Designing a minibinder against a 3-hydroxyacyl-ACP dehydratase

The target is a 3-hydroxyacyl-ACP dehydratase from Campylobacterota, or possibly one domain of it.

Target sequence: MTNILTDGLYEIISLDKEAVELQLSDASHPVFKAHFENNPLLPGFLQLDIIAEILDKEVEAIINTKFMKPILPGMCIKYLLSKTKRGQRVQIFDRESNTVSDMRISWQDR

The site spans a helix carrying F45 and D49, a strand running through I62 to F67, and a stretch from P30 to E37 that includes F36. The binder has 80 residues, with three helices and a short strand.

Starting binder: SEEELYRKIEEVVREASRRYGLSEREARELKEALLHLGFGAAKFPGEELEVPRELSPLVLEVLREIFRELIAISERRARQ

This is the structural model for those sequences.
Amino acid sequence: MTNILTDGLYEIISLDKEAVELQLSDASHPVFKAHFENNPLLPGFLQLDIIAEILDKEVEAIINTKFMKPILPGMCIKYLLSKTKRGQRVQIFDRESNTVSDMRISWQDR
Amino acid sequence: SEEELYRKIEEVVREASRRYGLSEREARELKEALLHLGFGAAKFPGEELEVPRELSPLVLEVLREIFRELIAISERRARQ
């Protein structure tokens, strides 16, 4: 079932086998409006839900995560996907090629 | 403040644990997920999330339901 949280949250700029570039919604999107401390950022689980939706996969487990910079409304971000022994590494970069997130997960088998 | 965030997270985890029948381990997983995957804005990035065990699909789905509820509440209040 499509994750309603991601509806209208991003647009695909480019899609490749190992790389995806996205334009994020502005701050009017419900995800950015719904926060406890008026701090509109893209939650870590949604960073993964977005790429899972694009690849038509489901996250089985989150092995570890590292967040270096917050992902803000209106940002353009680039996902870099690489395989790991236990599953998938997901790195996210901003327009200036700074790493903003680095996550390791496993996908559900079908 | 950071203390208010932690207090709110504890409240949310307690309510979710009761509603979804979470074990103590699952409740601890949800707390970590809310802090680092949901509300990580209060903690500056650059640290690896140290999770003793992998986060399960159940906990991830509960996390999603919490955000859906927060959005629904926000939208209802906006209509008033």
């Amino acid at each position: 079932m499509t994750n309603i949280l991601t509806d209208g949250l991003y647009e695909i700029i480019s899609l490749d086998k190992e790389a995806v570039e996205l334009q994020l919604s502005d701050a009017s999107h419900p995800v950015f409006k719904a926060h406890f401390e008026n701090n509109p950022l893209l939650p870590g689980f949604l960073q993964l839900d977005i790429i899972a939706e694009i690849l038509d996969k489901e996250v089985e487990a989150i092995i570890n995560t590292k967040f270096m910079k917050p992902i803000l409304p209106g940002m353009c971000i680039k996902y870099l996907l690489s395989k790991t022994k236990r599953g998938q590494r997901v790195q996210i970069f901003d327009r200036e090629s700074n790493t903003v997130s680095d996550m390791r997960i496993s996908w559900q088998d079908r | 403040s950071e203390e208010e965030l932690y207090r709110k997270i504890e409240e949310v985890v307690r309510e979710a644990s009761r509603r979804y029948g979470l074990s103590e381990r699952e409740a601890r997983e949800l707390k970590e997920a809310l802090l680092h995957l949901g509300f990580g804005a209060a903690k500056f990035p650059g640290e690896e999330l140290e999770v003793p065990r992998e986060l399960s699909p159940l906990v991830l789905e509960v996390l999603r339901e919490i955000f859906r509820e927060l959005i629904a509440i926000s939208e209802r209040r906006a209509r008033q």

All structures and outcomes here are computed rather than measured, with each effect drawn from comparing predicted interfaces. Every substitution is in the binder, and each variant is built on and judged against the best design so far.

Would you expect H36M+L49H to help this binder engage the target? No, predicted engagement seems unaffected. Methionine at 36 only grazes the target's F67, as histidine did. Strand position 49 goes from brushing the target's T65 to a backbone hydrogen bond with F67, without evident benefit. The starting design stays.

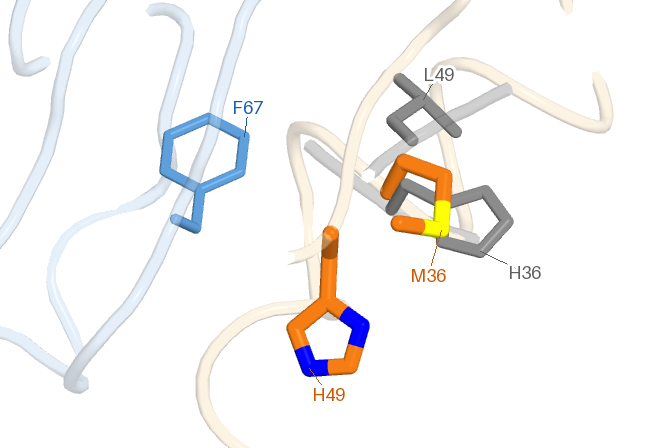
L49H and H36M near the target's F67, with the old binder laid onto the new pose, old side chains gray, new ones orange and target residues blue. Only one of the repeated predictions is pictured each time, with dashes for its possible hydrogen bonds; a bond that most other predictions lack is treated as absent in the text.

Any binding penalty from L63N+S74H? None; the prediction is a large bonus. Both positions lie in the third helix. Asparagine 63 rests on the target's F45, as leucine did. Serine 74 had no steady contact, whereas the longer histidine lies against the target's A34 and E37 and hydrogen-bonds to E37. That reach may explain the gain, but the pose also shifts, bringing the binder's L37 onto F45, so neither substitution earns sole credit. This becomes the best design so far.

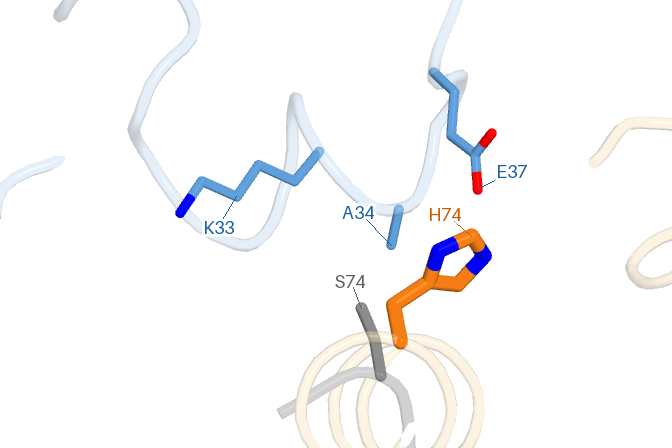
S74H beside the target's K33, A34 and E37.

Is E2L+R64K better, worse or a tie? Worse, by prediction. Position 2, in the first helix, touches the target's F36 either way. In the third helix, lysine 64 keeps arginine's salt bridge to the target's D49 and its contact with F45, but no longer reaches L5. Arginine's broader tip may supply packing as well as charge.

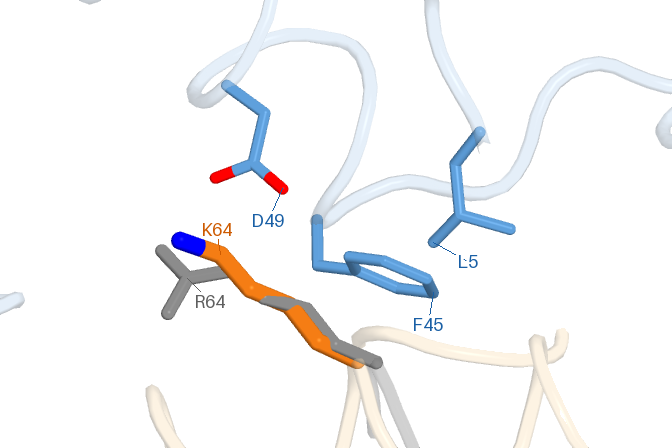
R64K with the target's L5, F45 and D49.

Is S1G+N63L expected to keep, gain or lose binding? It is likely to lose a great deal. Glycine gives up the terminal serine's faint touch on the target's A34 and F36, while leucine 63 still meets F45. The binder's E2 and L5 both leave F36, suggesting a loosened first helix, though either substitution could be responsible.

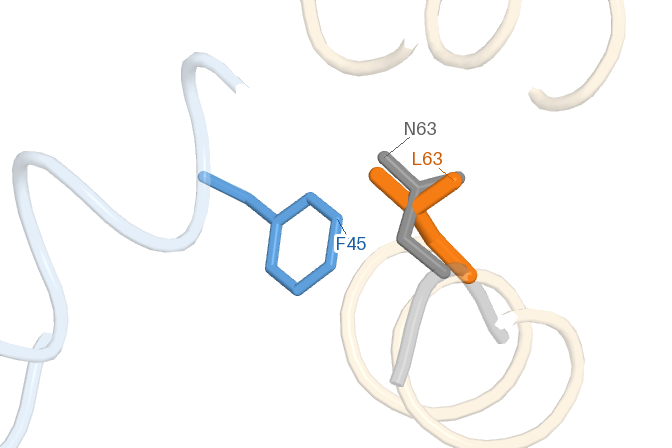
N63L against the target's F45.

In terms of predicted binding, is V51M+S56D an improvement or a regression? A regression. Methionine in the binder's strand preserves valine's packing on the target's I62 and backbone bond to I63. In the third helix, aspartate 56 loses serine's hydrogen bond to the I62 backbone, plausibly because it cannot donate one. The binder's R53 also loses its salt bridge to the target's E60.

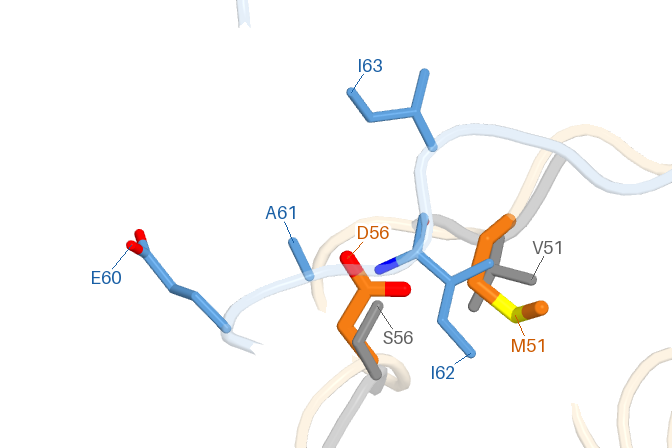
V51M and S56D alongside the target's E60, A61, I62 and I63.

Does L37F+L60F make a better binder than the best design so far? No, it is predicted to be poorer. In the second helix, leucine 37 bonds through its backbone to the target's G44 and F45 and nestles against F45 and F67. Phenylalanine spreads onto I62 and T65 but loses the bond to F45. In the third helix, phenylalanine 60 adds the target's L48 and D49 to leucine's V59 and I62. More surface is touched, but the rings may be too bulky to seat well.

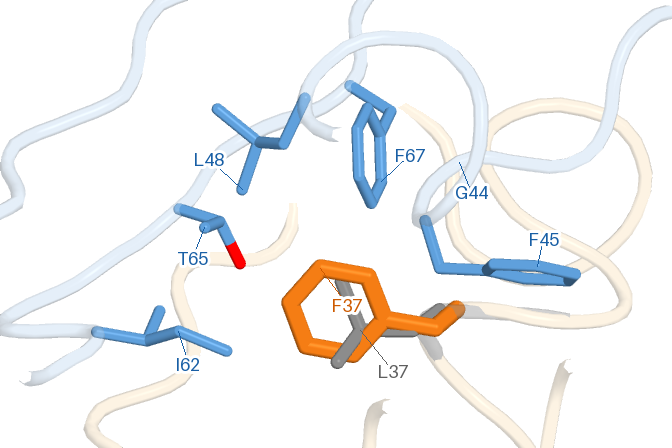
L37F among the target's G44, F45, L48, I62, T65 and F67.

Should S1I+A41K help the binder engage the target? No, it should hinder engagement severely. Position 1 remains marginal. Alanine 41, in a binder loop, fitted against the target's F67, K69 and P70; lysine abandons them for the target's L41. A long, positive side chain probably suits neither this close fit nor the neighboring K69.

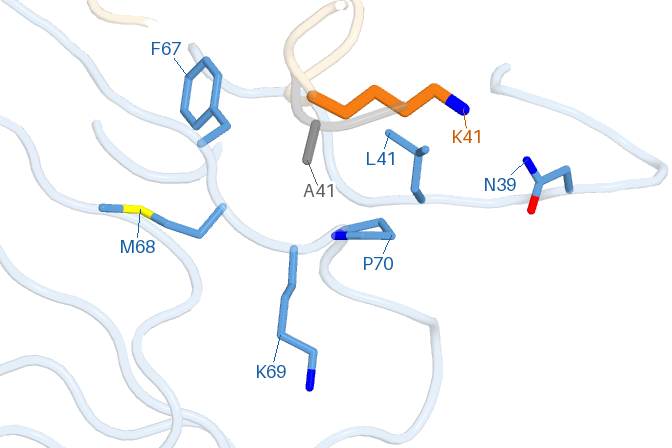
A41K with the target's N39, L41, F67, M68, K69 and P70.

Does V51W+N63L carry a binding penalty? Yes, a penalty is predicted. Tryptophan keeps valine's contacts with the target's I62 and I63, and position 63 stays on F45. Elsewhere, the binder's L37 comes off F45 and its G38 loses a backbone hydrogen bond to the target's H35. The large ring might displace the binder, but the local contacts do not show why.

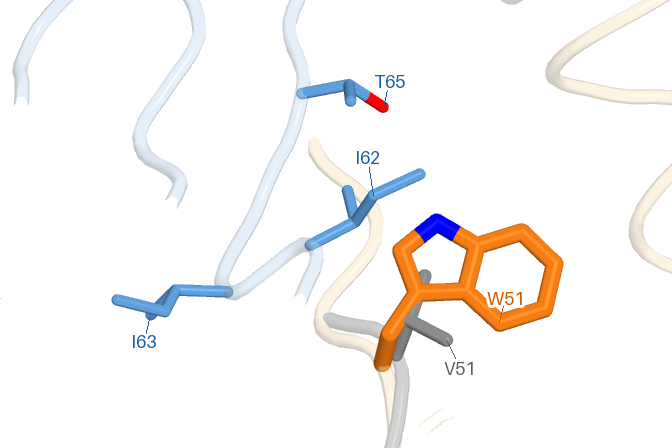
V51W next to the target's I62, I63 and T65.

How would you tag L37A+L60I: better, worse or tie? The prediction is worse. Isoleucine 60 covers the target's V59 and I62 as leucine did. Alanine 37 retains the backbone bonds to the target's G44 and F45 but is too short to pack against F45 and F67. With the phenylalanine result, this suggests that 37 needs a medium-sized hydrophobic side chain.

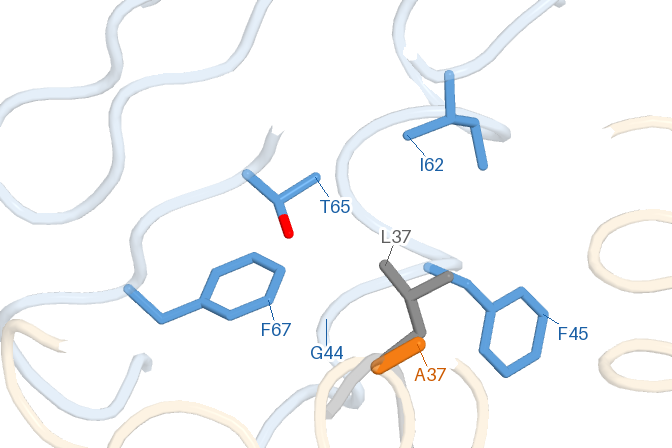
L37A facing the target's G44, F45, I62, T65 and F67.

Will R64H+H74R keep, gain or lose binding? It is expected to lose binding. Histidine 64 replaces the salt bridge to the target's D49 with a hydrogen bond and loses L5. Arginine 74 gains a salt bridge to the target's E37 and a bond to the K33 backbone. One reading is that these gains cannot repay the loss at 64.

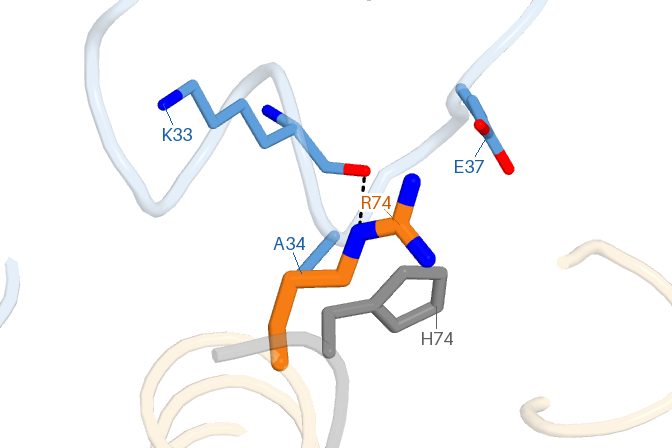
H74R near the target's K33, A34 and E37.

Is V51K+P57R an improvement or a regression? A regression, as modelled. Lysine 51 still touches the target's I62, but trades the backbone bond with I63 for a hydrogen bond to T65. In the third helix, arginine 57 forms a salt bridge with the target's E60, which proline only skimmed. A charge beside hydrophobic I62 may cost more than that bridge returns.

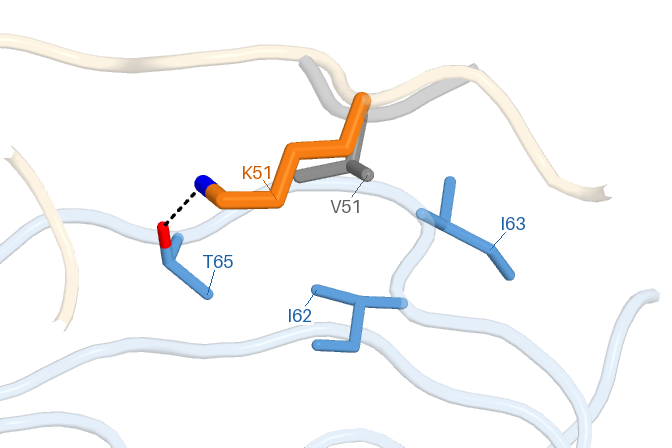
V51K with the target's I62, I63 and T65.

Would E48D+R53N give us a better binder? No, the two designs are predicted to be on par. In the loop before the binder's strand, aspartate 48 keeps glutamate's hydrogen bond to the target's N64 and adds a salt bridge to K66. Asparagine 53, in the third helix, surrenders arginine's bridge to the target's E60 and its packing on A61. The changes may cancel, or both may matter little. Neither is kept.

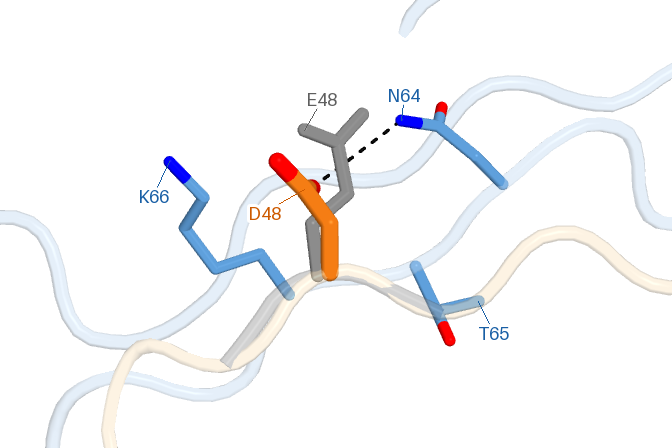
E48D beside the target's N64, T65 and K66.

Would you expect L37K+F44L to help engagement? No, it should hinder it greatly. Loop position 44 just brushes the target's F67 with either residue. Lysine 37 loses all of leucine's packing and backbone bonding at the target's G44, F45 and F67, leaving a faint touch on L41. This aromatic patch probably cannot accommodate a charge.

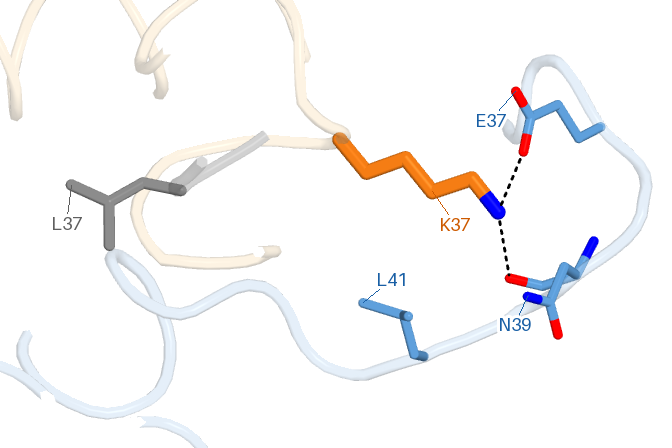
L37K with the target's E37, N39 and L41, the old binder laid onto the new pose.

Is there a binding penalty for P57V+N63L? None; a bonus is predicted. Proline 57 skimmed the target's E60, and valine lightly touches V59 and Q108 too, while the binder's S56 now packs on I62. Leucine 63 offers the target's F45 a hydrophobic partner. Removing proline may let the helix settle, though the contacts explain little. N63L has now appeared in both losing and winning pairs, so its own effect is unclear. Both substitutions carry forward in the new best design so far.

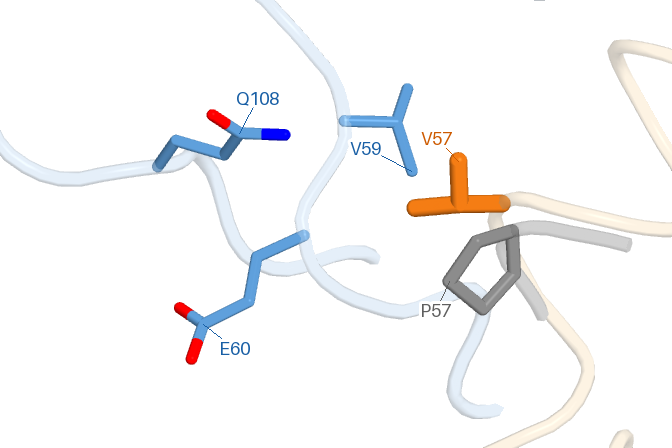
P57V near the target's V59, E60 and Q108.

Better, worse or tie for L49K+V51I? A predicted tie. Lysine 49 keeps leucine's backbone bond to the target's T65, an interaction that needs no particular side chain. Isoleucine 51, branched like valine, stays on the target's I62 and restores a backbone bond to I63 that the previous step had lost. The pair is not adopted.

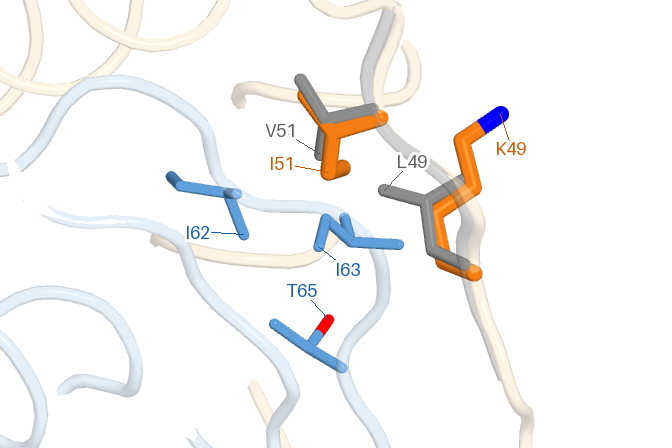
L49K and V51I along the target's I62, I63 and T65.

Should L35E+P52S keep, gain or lose binding? It is likely to keep it. Neither position 35, in the second helix, nor 52, in a loop, holds a steady target contact before or after, which may be why added polarity is tolerated. The design is left as it was.

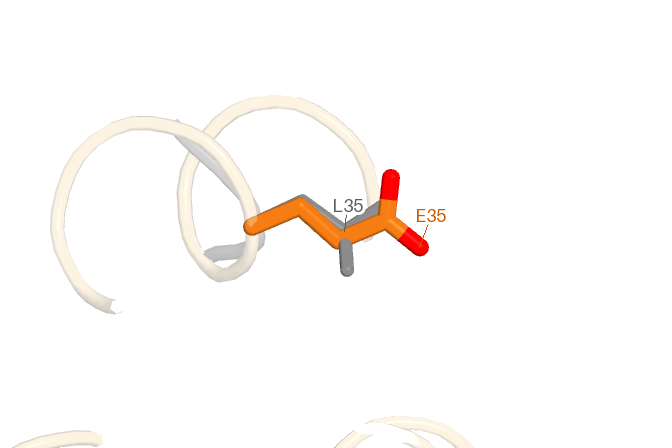
L35E, with no target residue close enough to draw.

Is P45A+P52S an improvement or a regression? Neither; it is computed to perform on par and is not kept. Loop position 45 only grazes the target's F67 and M68 as proline or alanine, and 52 stays clear. The interface seems to need neither proline.

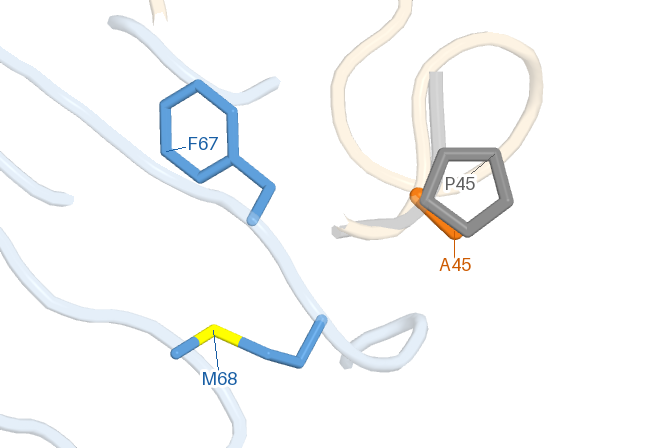
P45A by the target's F67 and M68.

Is V13T+P52S a better binder than the best design so far? No, their predicted binding is about equal. Position 13, in the first helix, and position 52 have no steady target contact with either residue. As in the preceding three ties, the binder's H36 loses its hydrogen bond to the target's T65 backbone, so that bond appears dispensable.

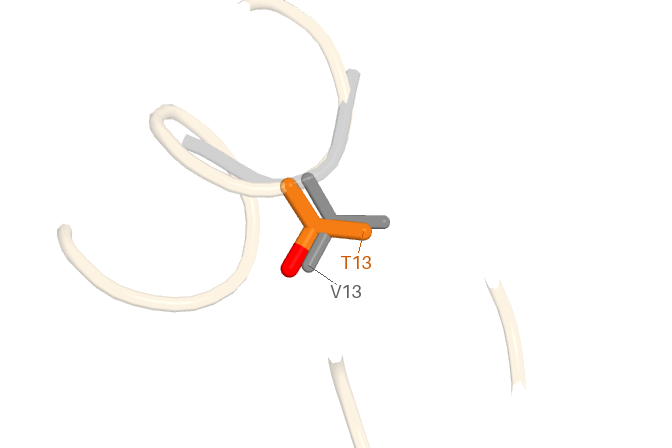
V13T, with no target residue near enough to draw.

The best design overall is the one produced by P57V+N63L. Position 63 has returned to leucine, so it differs from the start only by P57V+S74H. Its predicted binding is far better than the starting design's, and its interface is modelled with confidence.

Final binder: SEEELYRKIEEVVREASRRYGLSEREARELKEALLHLGFGAAKFPGEELEVPRELSVLVLEVLREIFRELIAIHERRARQ

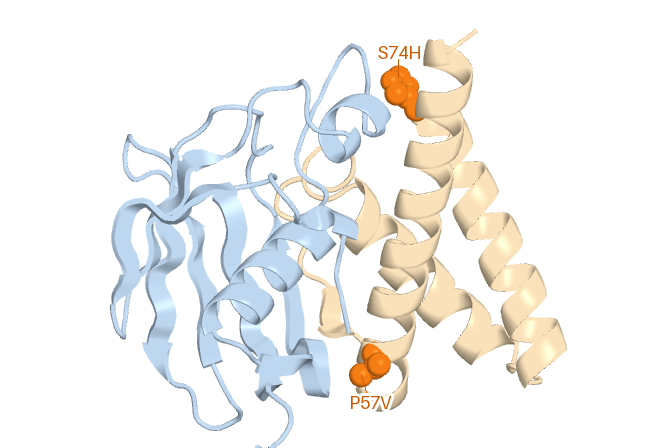
The whole final complex, with the target pale blue, the binder pale orange and side chains that differ from the start as orange spheres.

What does this target want? Since substitutions came in pairs, the preferences are inferences. The predictions favor a hydrophobic center, with leucine at binder position 37 against the target's F45 and F67, its backbone bonded to G44 and F45. The binder's L63 and F67 also cover F45, and its L60 covers V59 and I62. They favor small alanine at 41, valine or isoleucine at 51 against the target's I62, and backbone pairing along the target's strand.

Around that center, the predictions favor serine at 56 to bond with the target's I62 backbone, arginine at 64 for its D49 and L5, and valine at 57 together with histidine at 74, which ends up against the target's K33. Binder positions 13, 35, 45, 49 and 52 appear tolerant. What they disfavor is lysine at 37, 41 or 51, a much larger or smaller residue at 37, and extra rings or salt bridges bought at the expense of the existing fit.